# Nanobody substitutions against an Asp23/Gls24 family protein

The target is an Asp23/Gls24 family envelope stress response protein from Eubacteriales.

Target sequence: MAVVIRNKFGAIAVNRIVLNKMVIEQLLEMEDELILCNKKGMPIKKNPTPFIDSDYYDAVELTERKNGVRIKISIIVIINSGKNIADITEQIMDRIEENFELLKLDKPRKISIYIKGIKREEIEKRNIEVVRRNV

Starting nanobody, numbered sequentially along the chain: EVQLVESGGGLVQPGGSLRLSCAASDYIIRFFPMGWYRQAPGKGREFVAAITSRGSTDYADSVKGRFTISRDNSKNTVYLQMNSLRAEDTAVYYCAAGLSYSDSDLYWGQGTQVTVSS

The predicted pose of the binder on its target:
Amino acid sequence: MAVVIRNKFGAIAVNRIVLNKMVIEQLLEMEDELILCNKKGMPIKKNPTPFIDSDYYDAVELTERKNGVRIKISIIVIINSGKNIADITEQIMDRIEENFELLKLDKPRKISIYIKGIKREEIEKRNIEVVRRNV
Amino acid sequence: EVQLVESGGGLVQPGGSLRLSCAASDYIIRFFPMGWYRQAPGKGREFVAAITSRGSTDYADSVKGRFTISRDNSKNTVYLQMNSLRAEDTAVYYCAAGLSYSDSDLYWGQGTQVTVSS
């Protein structure tokens, strides 16, 4: 079933494949926080051009149902001292919901994030200054 | 349906500059990569440049250092700044949007002619 989006410039048919790619594009913007992987937890290689090939559909499954859209996401989370798994998963869900809102779509009925692995980034330096100044 | 409208083509001398614009009809385009292809007479379409939704760029080797792609999501527009133009840059330039994961599924504009001639 195609989803039709209408705005002041006209209408566009937004089908499952386009919505799925939109989700993938947003996740690829989080390359410092996650790596897309298949259901076996194997990282999906970065496409050498911006026009992404079909391998990324192995990481993101979008299903249209009568009661709403359902999204399954497979990732490896990249953790450093500043972010934990909860922060990263919340950011993913917030981005997806914001995108649907911008497109005038109901929020996804369900978003399932499957964390297939955890990658820890090591910090070699110890020169840290943390300052707060009130103005 | 998404529409892509190119403008800014024309006749220019070698070494000159042109700026192409591609306006998209729908804000959904801001979430997807956009780019430029070109087609010289008797040849297939060839990749020129692409830009992701967050601004990462890629260029064909033949245009690196001379062409710059940019986008303005507030205007839903992608630009191609073409400097140091050469005769081999003569082609119809097509705007493209990557709404799918295949080059065969790109959304295309109607094209704008660029002619580099002394």

Nothing here is measured: all structures and binding effects are model predictions.

## 1. What does P33A do in the nanobody's CDR1?

It is predicted to bind far worse than the starting design, which remains the running best. Pro33 packs against target Glu25, Pro50 and Phe51, whereas the alanine variant has no reliable pose. Proline probably supplies both a snug fit and loop rigidity.

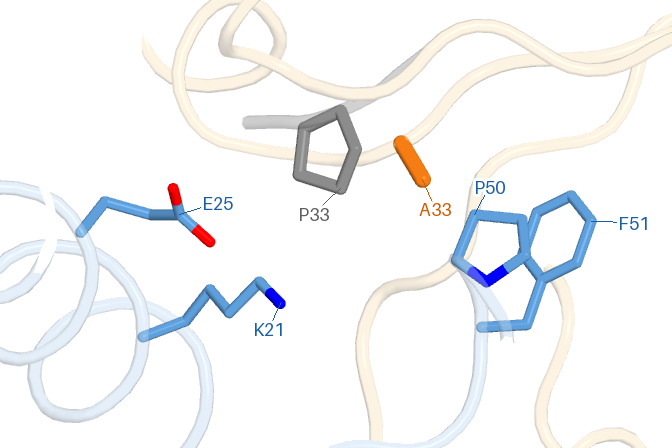
P33A is shown with target Lys21, Glu25, Pro50 and Phe51, with the old side chain gray, the new one orange and target residues blue. Only one of the repeated predictions is pictured each time, with dashes for its possible hydrogen bonds; the text counts only contacts that most of the models share.

## 2. How does D26E in CDR1 fare?

Predicted affinity is essentially unchanged, and the running best stands. The longer glutamate still touches target Ile12 but loses aspartate's hydrogen bond to target Asn7, suggesting that this bond contributes little.

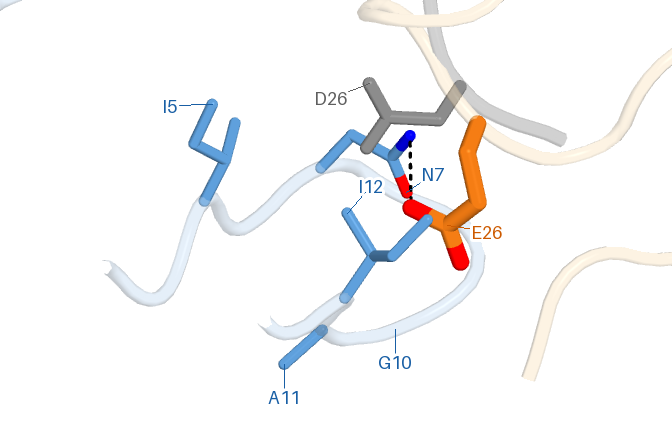
D26E is shown near target Asn7 and Ile12.

## 3. What follows from F31Y in CDR1?

Predicted affinity decreases sharply, so the substitution is dropped. Phe31 rests on target Met22, Asn99, Leu102 and Leu103; with tyrosine, the model cannot place the nanobody confidently. This mostly nonpolar patch may have no room or partner for a hydroxyl.

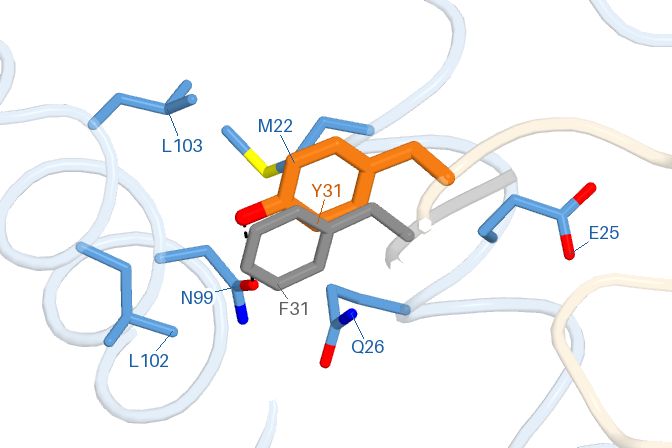
F31Y is shown with target Met22, Asn99, Leu102 and Leu103.

## 4. What is the effect of S53W in CDR2?

The predicted effect is negative, and serine stays. Ser53 hydrogen-bonds to target Glu29, while the tryptophan variant yields no dependable pose. A bulky ring plausibly crowds this polar stretch of helix.

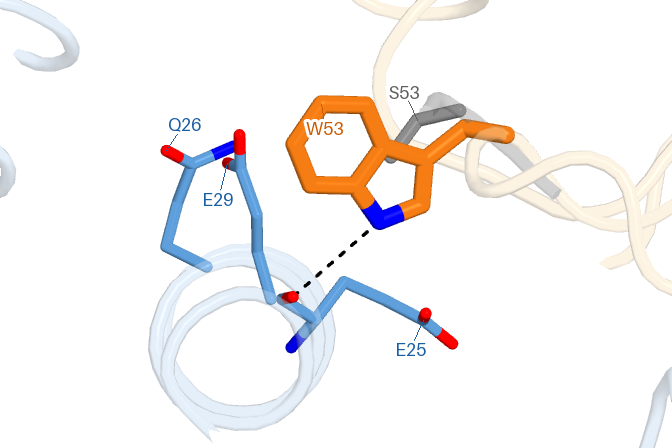
S53W is shown with target Glu25, Gln26 and Glu29.

## 5. How does R54K in CDR2 compare?

It is predicted to bind about equally well and is not adopted. Lysine keeps the packing on target Glu29 but trades arginine's hydrogen bond to that residue's backbone for a salt bridge with target Glu31. Binder Tyr101 also leaves target Lys21. The gains and losses may cancel.

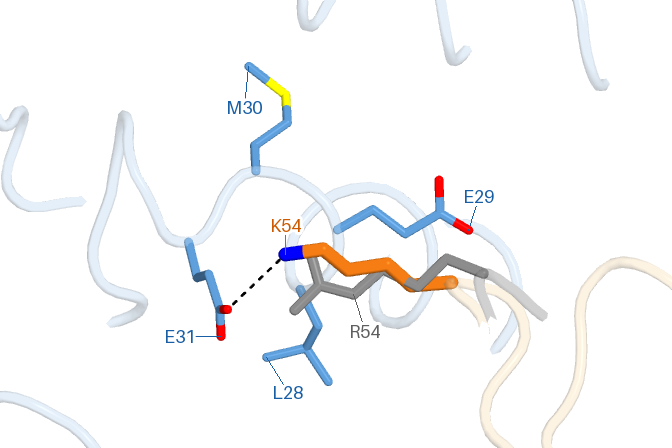
R54K is shown with target Glu29 and Glu31.

## 6. What happens with F32K+Y101P, in CDR1 and CDR3?

The pair is predicted to destabilize the complex greatly and is discarded. Phe32 covers target Val18, Lys21 and Met22, and Tyr101 lies against target Lys21, Ile24, Ile52, Asp53 and Tyr57. No credible pose remains. Losing either ring could be responsible, as could a new charge beside target Lys21 or a proline constraining CDR3.

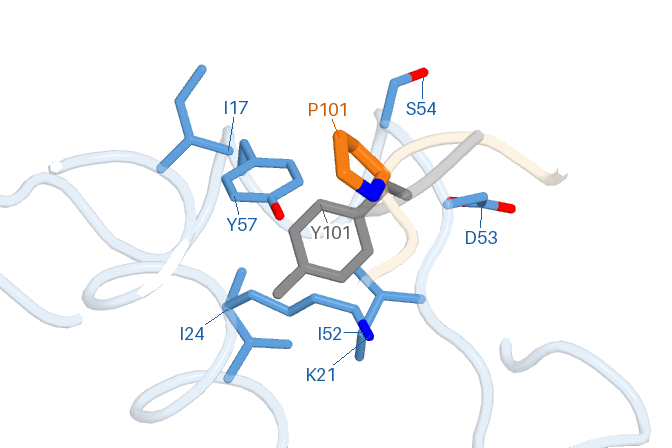
Y101P is shown with target Lys21, Ile24, Ile52, Asp53 and Tyr57.

## 7. What about F31Y+Y101M in the same loops?

This pair is predicted to impair binding, leaving the running best unchanged. The pose is too uncertain to show what replaces either ring's packing. F31Y alone could account for a loss, but contacts cannot explain why this one is milder than in step 3.

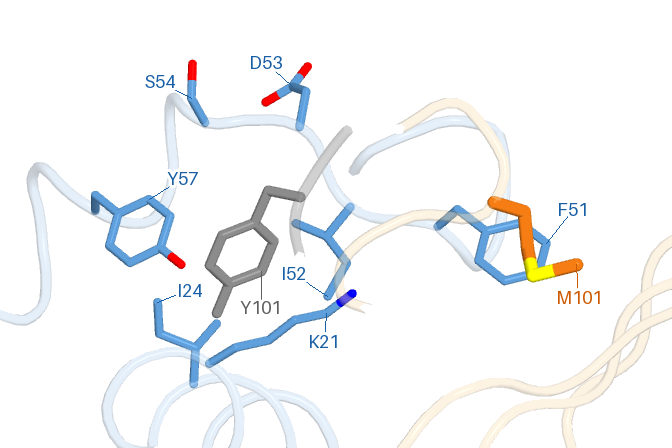
Y101M is laid onto the earlier design's pose, near target Lys21, Ile24, Ile52 and Tyr57.

## 8. What does I29S+T52R do, in CDR1 and CDR2?

Predicted affinity increases, making this the running best. Binder position 29 has no stable contact before or after. Thr52 touches only target Pro50, whereas Arg52 also packs on target Leu28 and Glu29 and forms a salt bridge with Glu25. Binder Ser53 gains hydrogen bonds to target Gln26 and Glu29. Arginine seems suited to this acidic surface, though the step does not separate the substitutions.

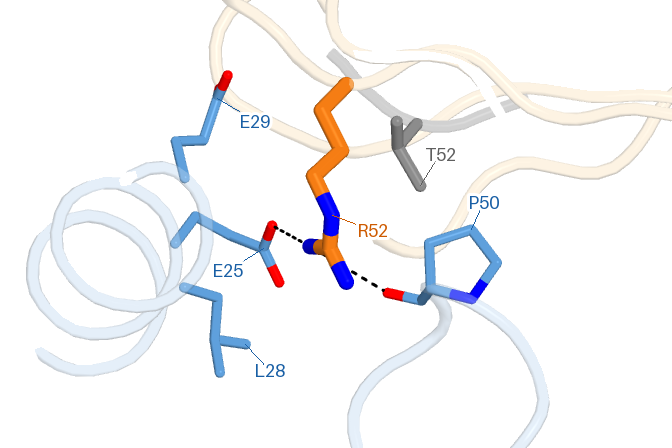
T52R is shown with target Glu25, Leu28, Glu29 and Pro50.

## 9. How does S102L in CDR3 fare?

The predicted effect is neutral, so serine is retained. Neither side chain consistently reaches the target, which probably leaves leucine's extra nonpolar surface unused.

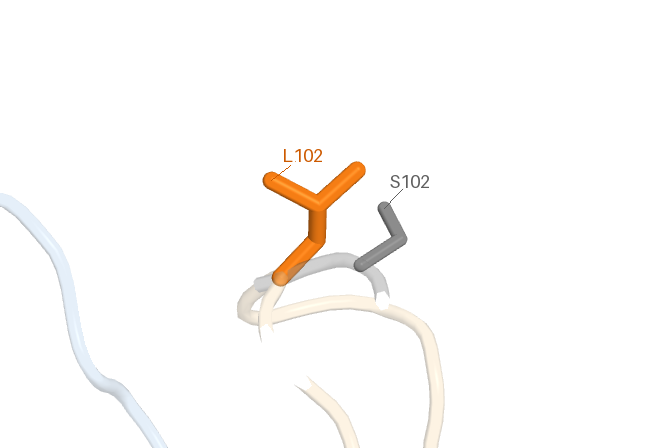
S102L is shown with no target residue close enough to draw.

## 10. What does F31V do in CDR1?

The variant is predicted to bind worse and is set aside. Valine touches the same target residues as phenylalanine (Met22, Asn99, Leu102 and Leu103) but presumably covers them less fully. Binder Ser53 also loses a hydrogen bond to target Glu29. Together with step 3, this suggests that both size and nonpolar character matter.

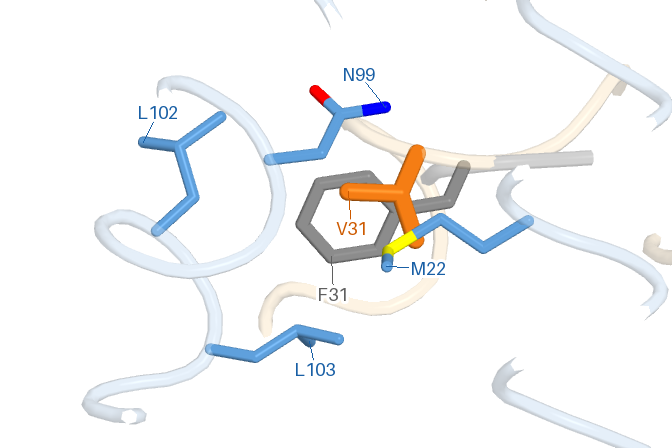
F31V is shown with target Met22, Asn99, Leu102 and Leu103.

## 11. What is the effect of L106A in CDR3?

It is predicted to improve binding and joins the running best. Leucine packs on target Phe51, which alanine only grazes. Binder Ser53 gains hydrogen bonds to target Glu25 while losing one to Glu29, and binder Gly98 loses its bond to target Lys21. The smaller side chain may let the nanobody settle differently, although these mixed changes give no clear explanation.

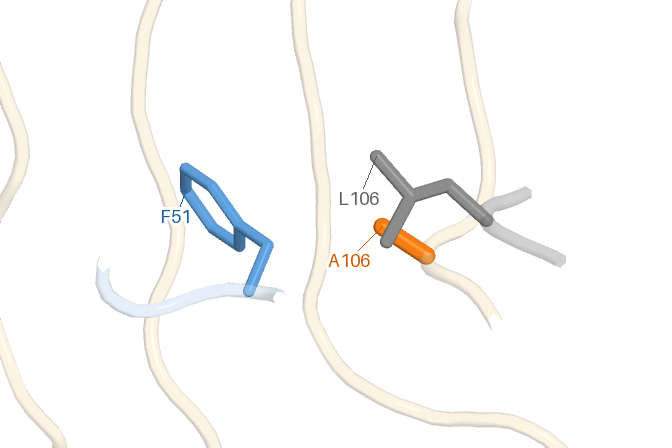
L106A is shown beside target Phe51.

## 12. What follows from P33R+A50M, in CDR1 and CDR2?

The predicted effect is strongly negative, and neither substitution is kept. Pro33 and Ala50 both pack on target Pro50 and Phe51, with Pro33 also touching Glu25. The variant lacks a trustworthy pose. Longer side chains may overfill this space, but step 1 suggests that losing proline could be enough.

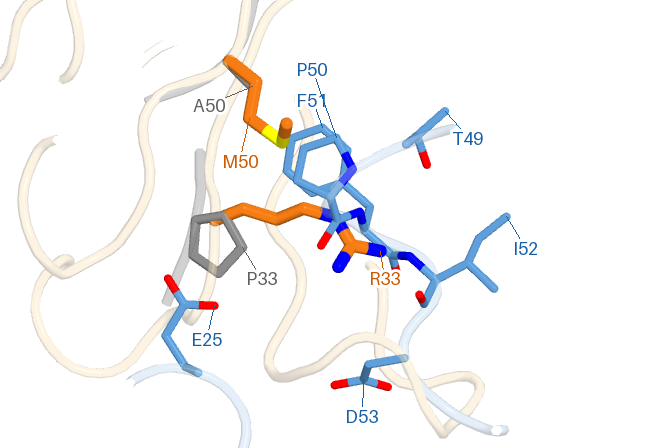
P33R+A50M is laid onto the earlier design's pose, near target Glu25, Pro50 and Phe51.

## 13. How does D58K in CDR2 compare?

It is predicted to stabilize the complex and becomes the running best. Neither residue makes a persistent contact in this comparison, so contacts do not explain the gain. Reversing the charge might suit nearby target Glu31, although target Lys46 is also close.

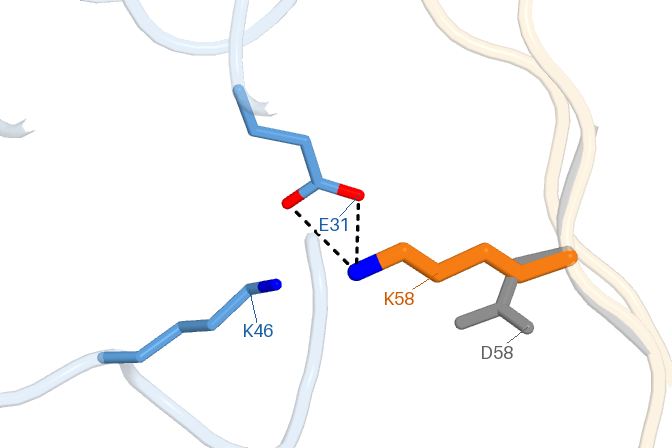
D58K is shown with target Glu31 and Lys46.

## 14. What happens with S53L in CDR2?

It is predicted to impair binding severely, so serine remains. Ser53 now hydrogen-bonds to target Glu25 and Gln26 through its side chain, and to Glu25 and Glu29 through its backbone. Leucine loses these bonds and merely brushes target Glu29 and Asn99. Like step 4, this points to a site suited to something small and polar.

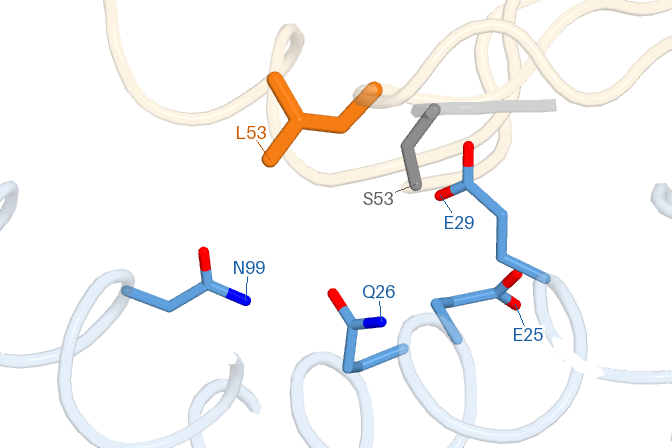
S53L is shown with target Glu25, Gln26, Glu29 and Asn99.

## 15. What does I28M do in CDR1?

The predicted effect is positive, and methionine enters the running best. By now Ile28 only skims target Val18 and Leu103, whereas Met28 packs on Leu103, probably helped by its longer, flexible chain. Binder Tyr101 and Asp105 also gain contacts with target Asn15 and Asp53, respectively.

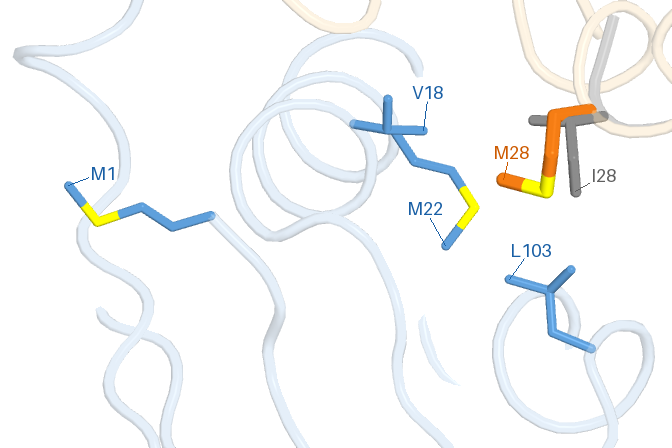
I28M is shown with target Val18, Met22 and Leu103.

## 16. How does R52S in CDR2 fare?

Predicted affinity decreases steeply, and arginine is retained. Serine hydrogen-bonds to target Glu29 but gives up the salt bridge to Glu25, the packing on Leu28 and the bond to Pro50's backbone. Binder Ser53 loses its side-chain bond to target Glu25. Arginine's reach and charge both appear important, supporting its role in step 8.

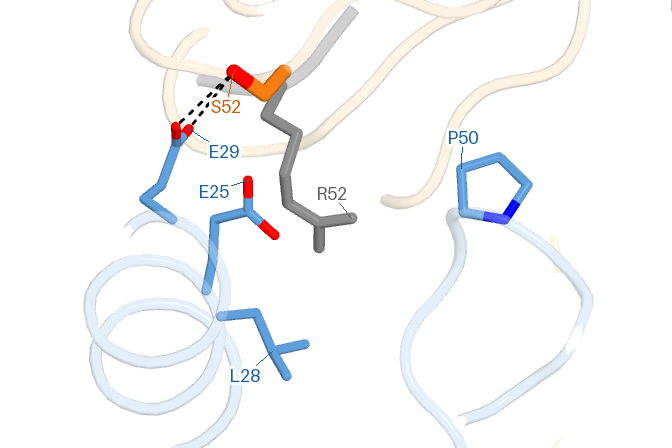
R52S is shown with target Glu25, Leu28, Glu29 and Pro50.

## 17. What is the effect of R54S in CDR2?

It is predicted to bind much worse and is not carried forward. Arg54 now forms a salt bridge with target Glu98 and hydrogen-bonds to target Gln26, Asn99 and the backbone of Arg95, despite the latter's like charge. Serine bonds only to target Glu29. Since lysine was tolerated in step 5, when the contacts differed, length and positive charge probably matter here.

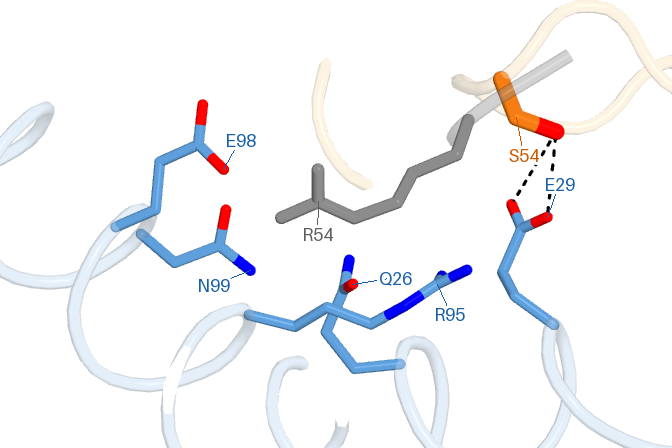
R54S is shown with target Gln26, Glu29, Arg95, Glu98 and Asn99.

## 18. What follows from Y101F in CDR3?

It is predicted to destabilize the complex, so tyrosine stays. Both rings pack on target Asn15 and Val18, and no direct contact explains the hydroxyl's value. The effect may be indirect: binder Ser104 and Arg52 lose hydrogen bonds to target Lys21 and Pro50, respectively.

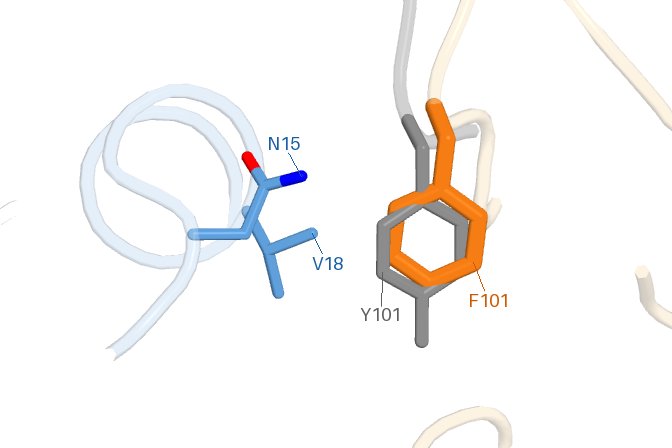
Y101F is shown with target Asn15 and Val18.

## What does this target want from a binder?

The best design overall carries I28M+I29S+T52R+D58K+L106A and is predicted to bind far better than the start, with a confidently modelled interface.

Final sequence: EVQLVESGGGLVQPGGSLRLSCAASDYMSRFFPMGWYRQAPGKGREFVAAIRSRGSTKYADSVKGRFTISRDNSKNTVYLQMNSLRAEDTAVYYCAAGLSYSDSDAYWGQGTQVTVSS

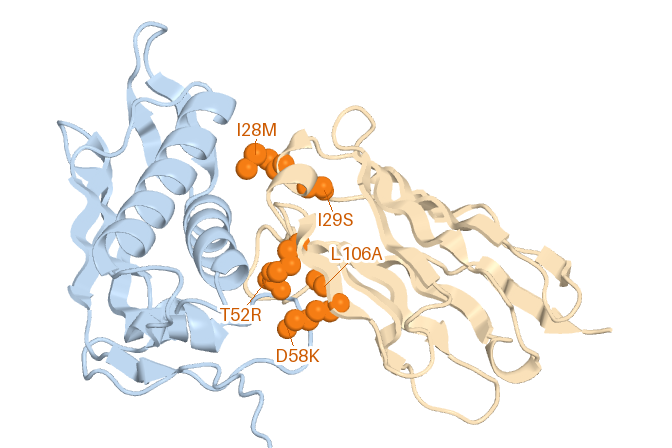
The final complex shows the target in pale blue and the binder in pale orange, with side chains that differ from the start as orange spheres.

In CDR1, the predictions favor nonpolar cover for the target's helices: Met28 on target Leu103, Phe31 on target Met22 and Leu102, and Phe32 on target Val18 and Met22, though Phe32 is never replaced alone. Binder Pro33 sits against target Phe51, which framework Tyr37 also touches.

In CDR2, they favor long, positive side chains flanking a small polar one. Binder Arg52 pairs with target Glu25, Arg54 with target Glu98, and Ser53 between them hydrogen-bonds to target Glu25 and Gln26. In the final model, binder Lys58 also forms a salt bridge with target Glu31.

In CDR3, they favor Tyr101 against target Asn15 and Val18, and a small Ala106 beside target Phe51, while the loop's backbone hydrogen-bonds to target Lys21.

The predictions argue against tyrosine or valine at binder position 31, replacing Pro33, adding bulk at 53, shortening either arginine to serine, and removing Tyr101's hydroxyl.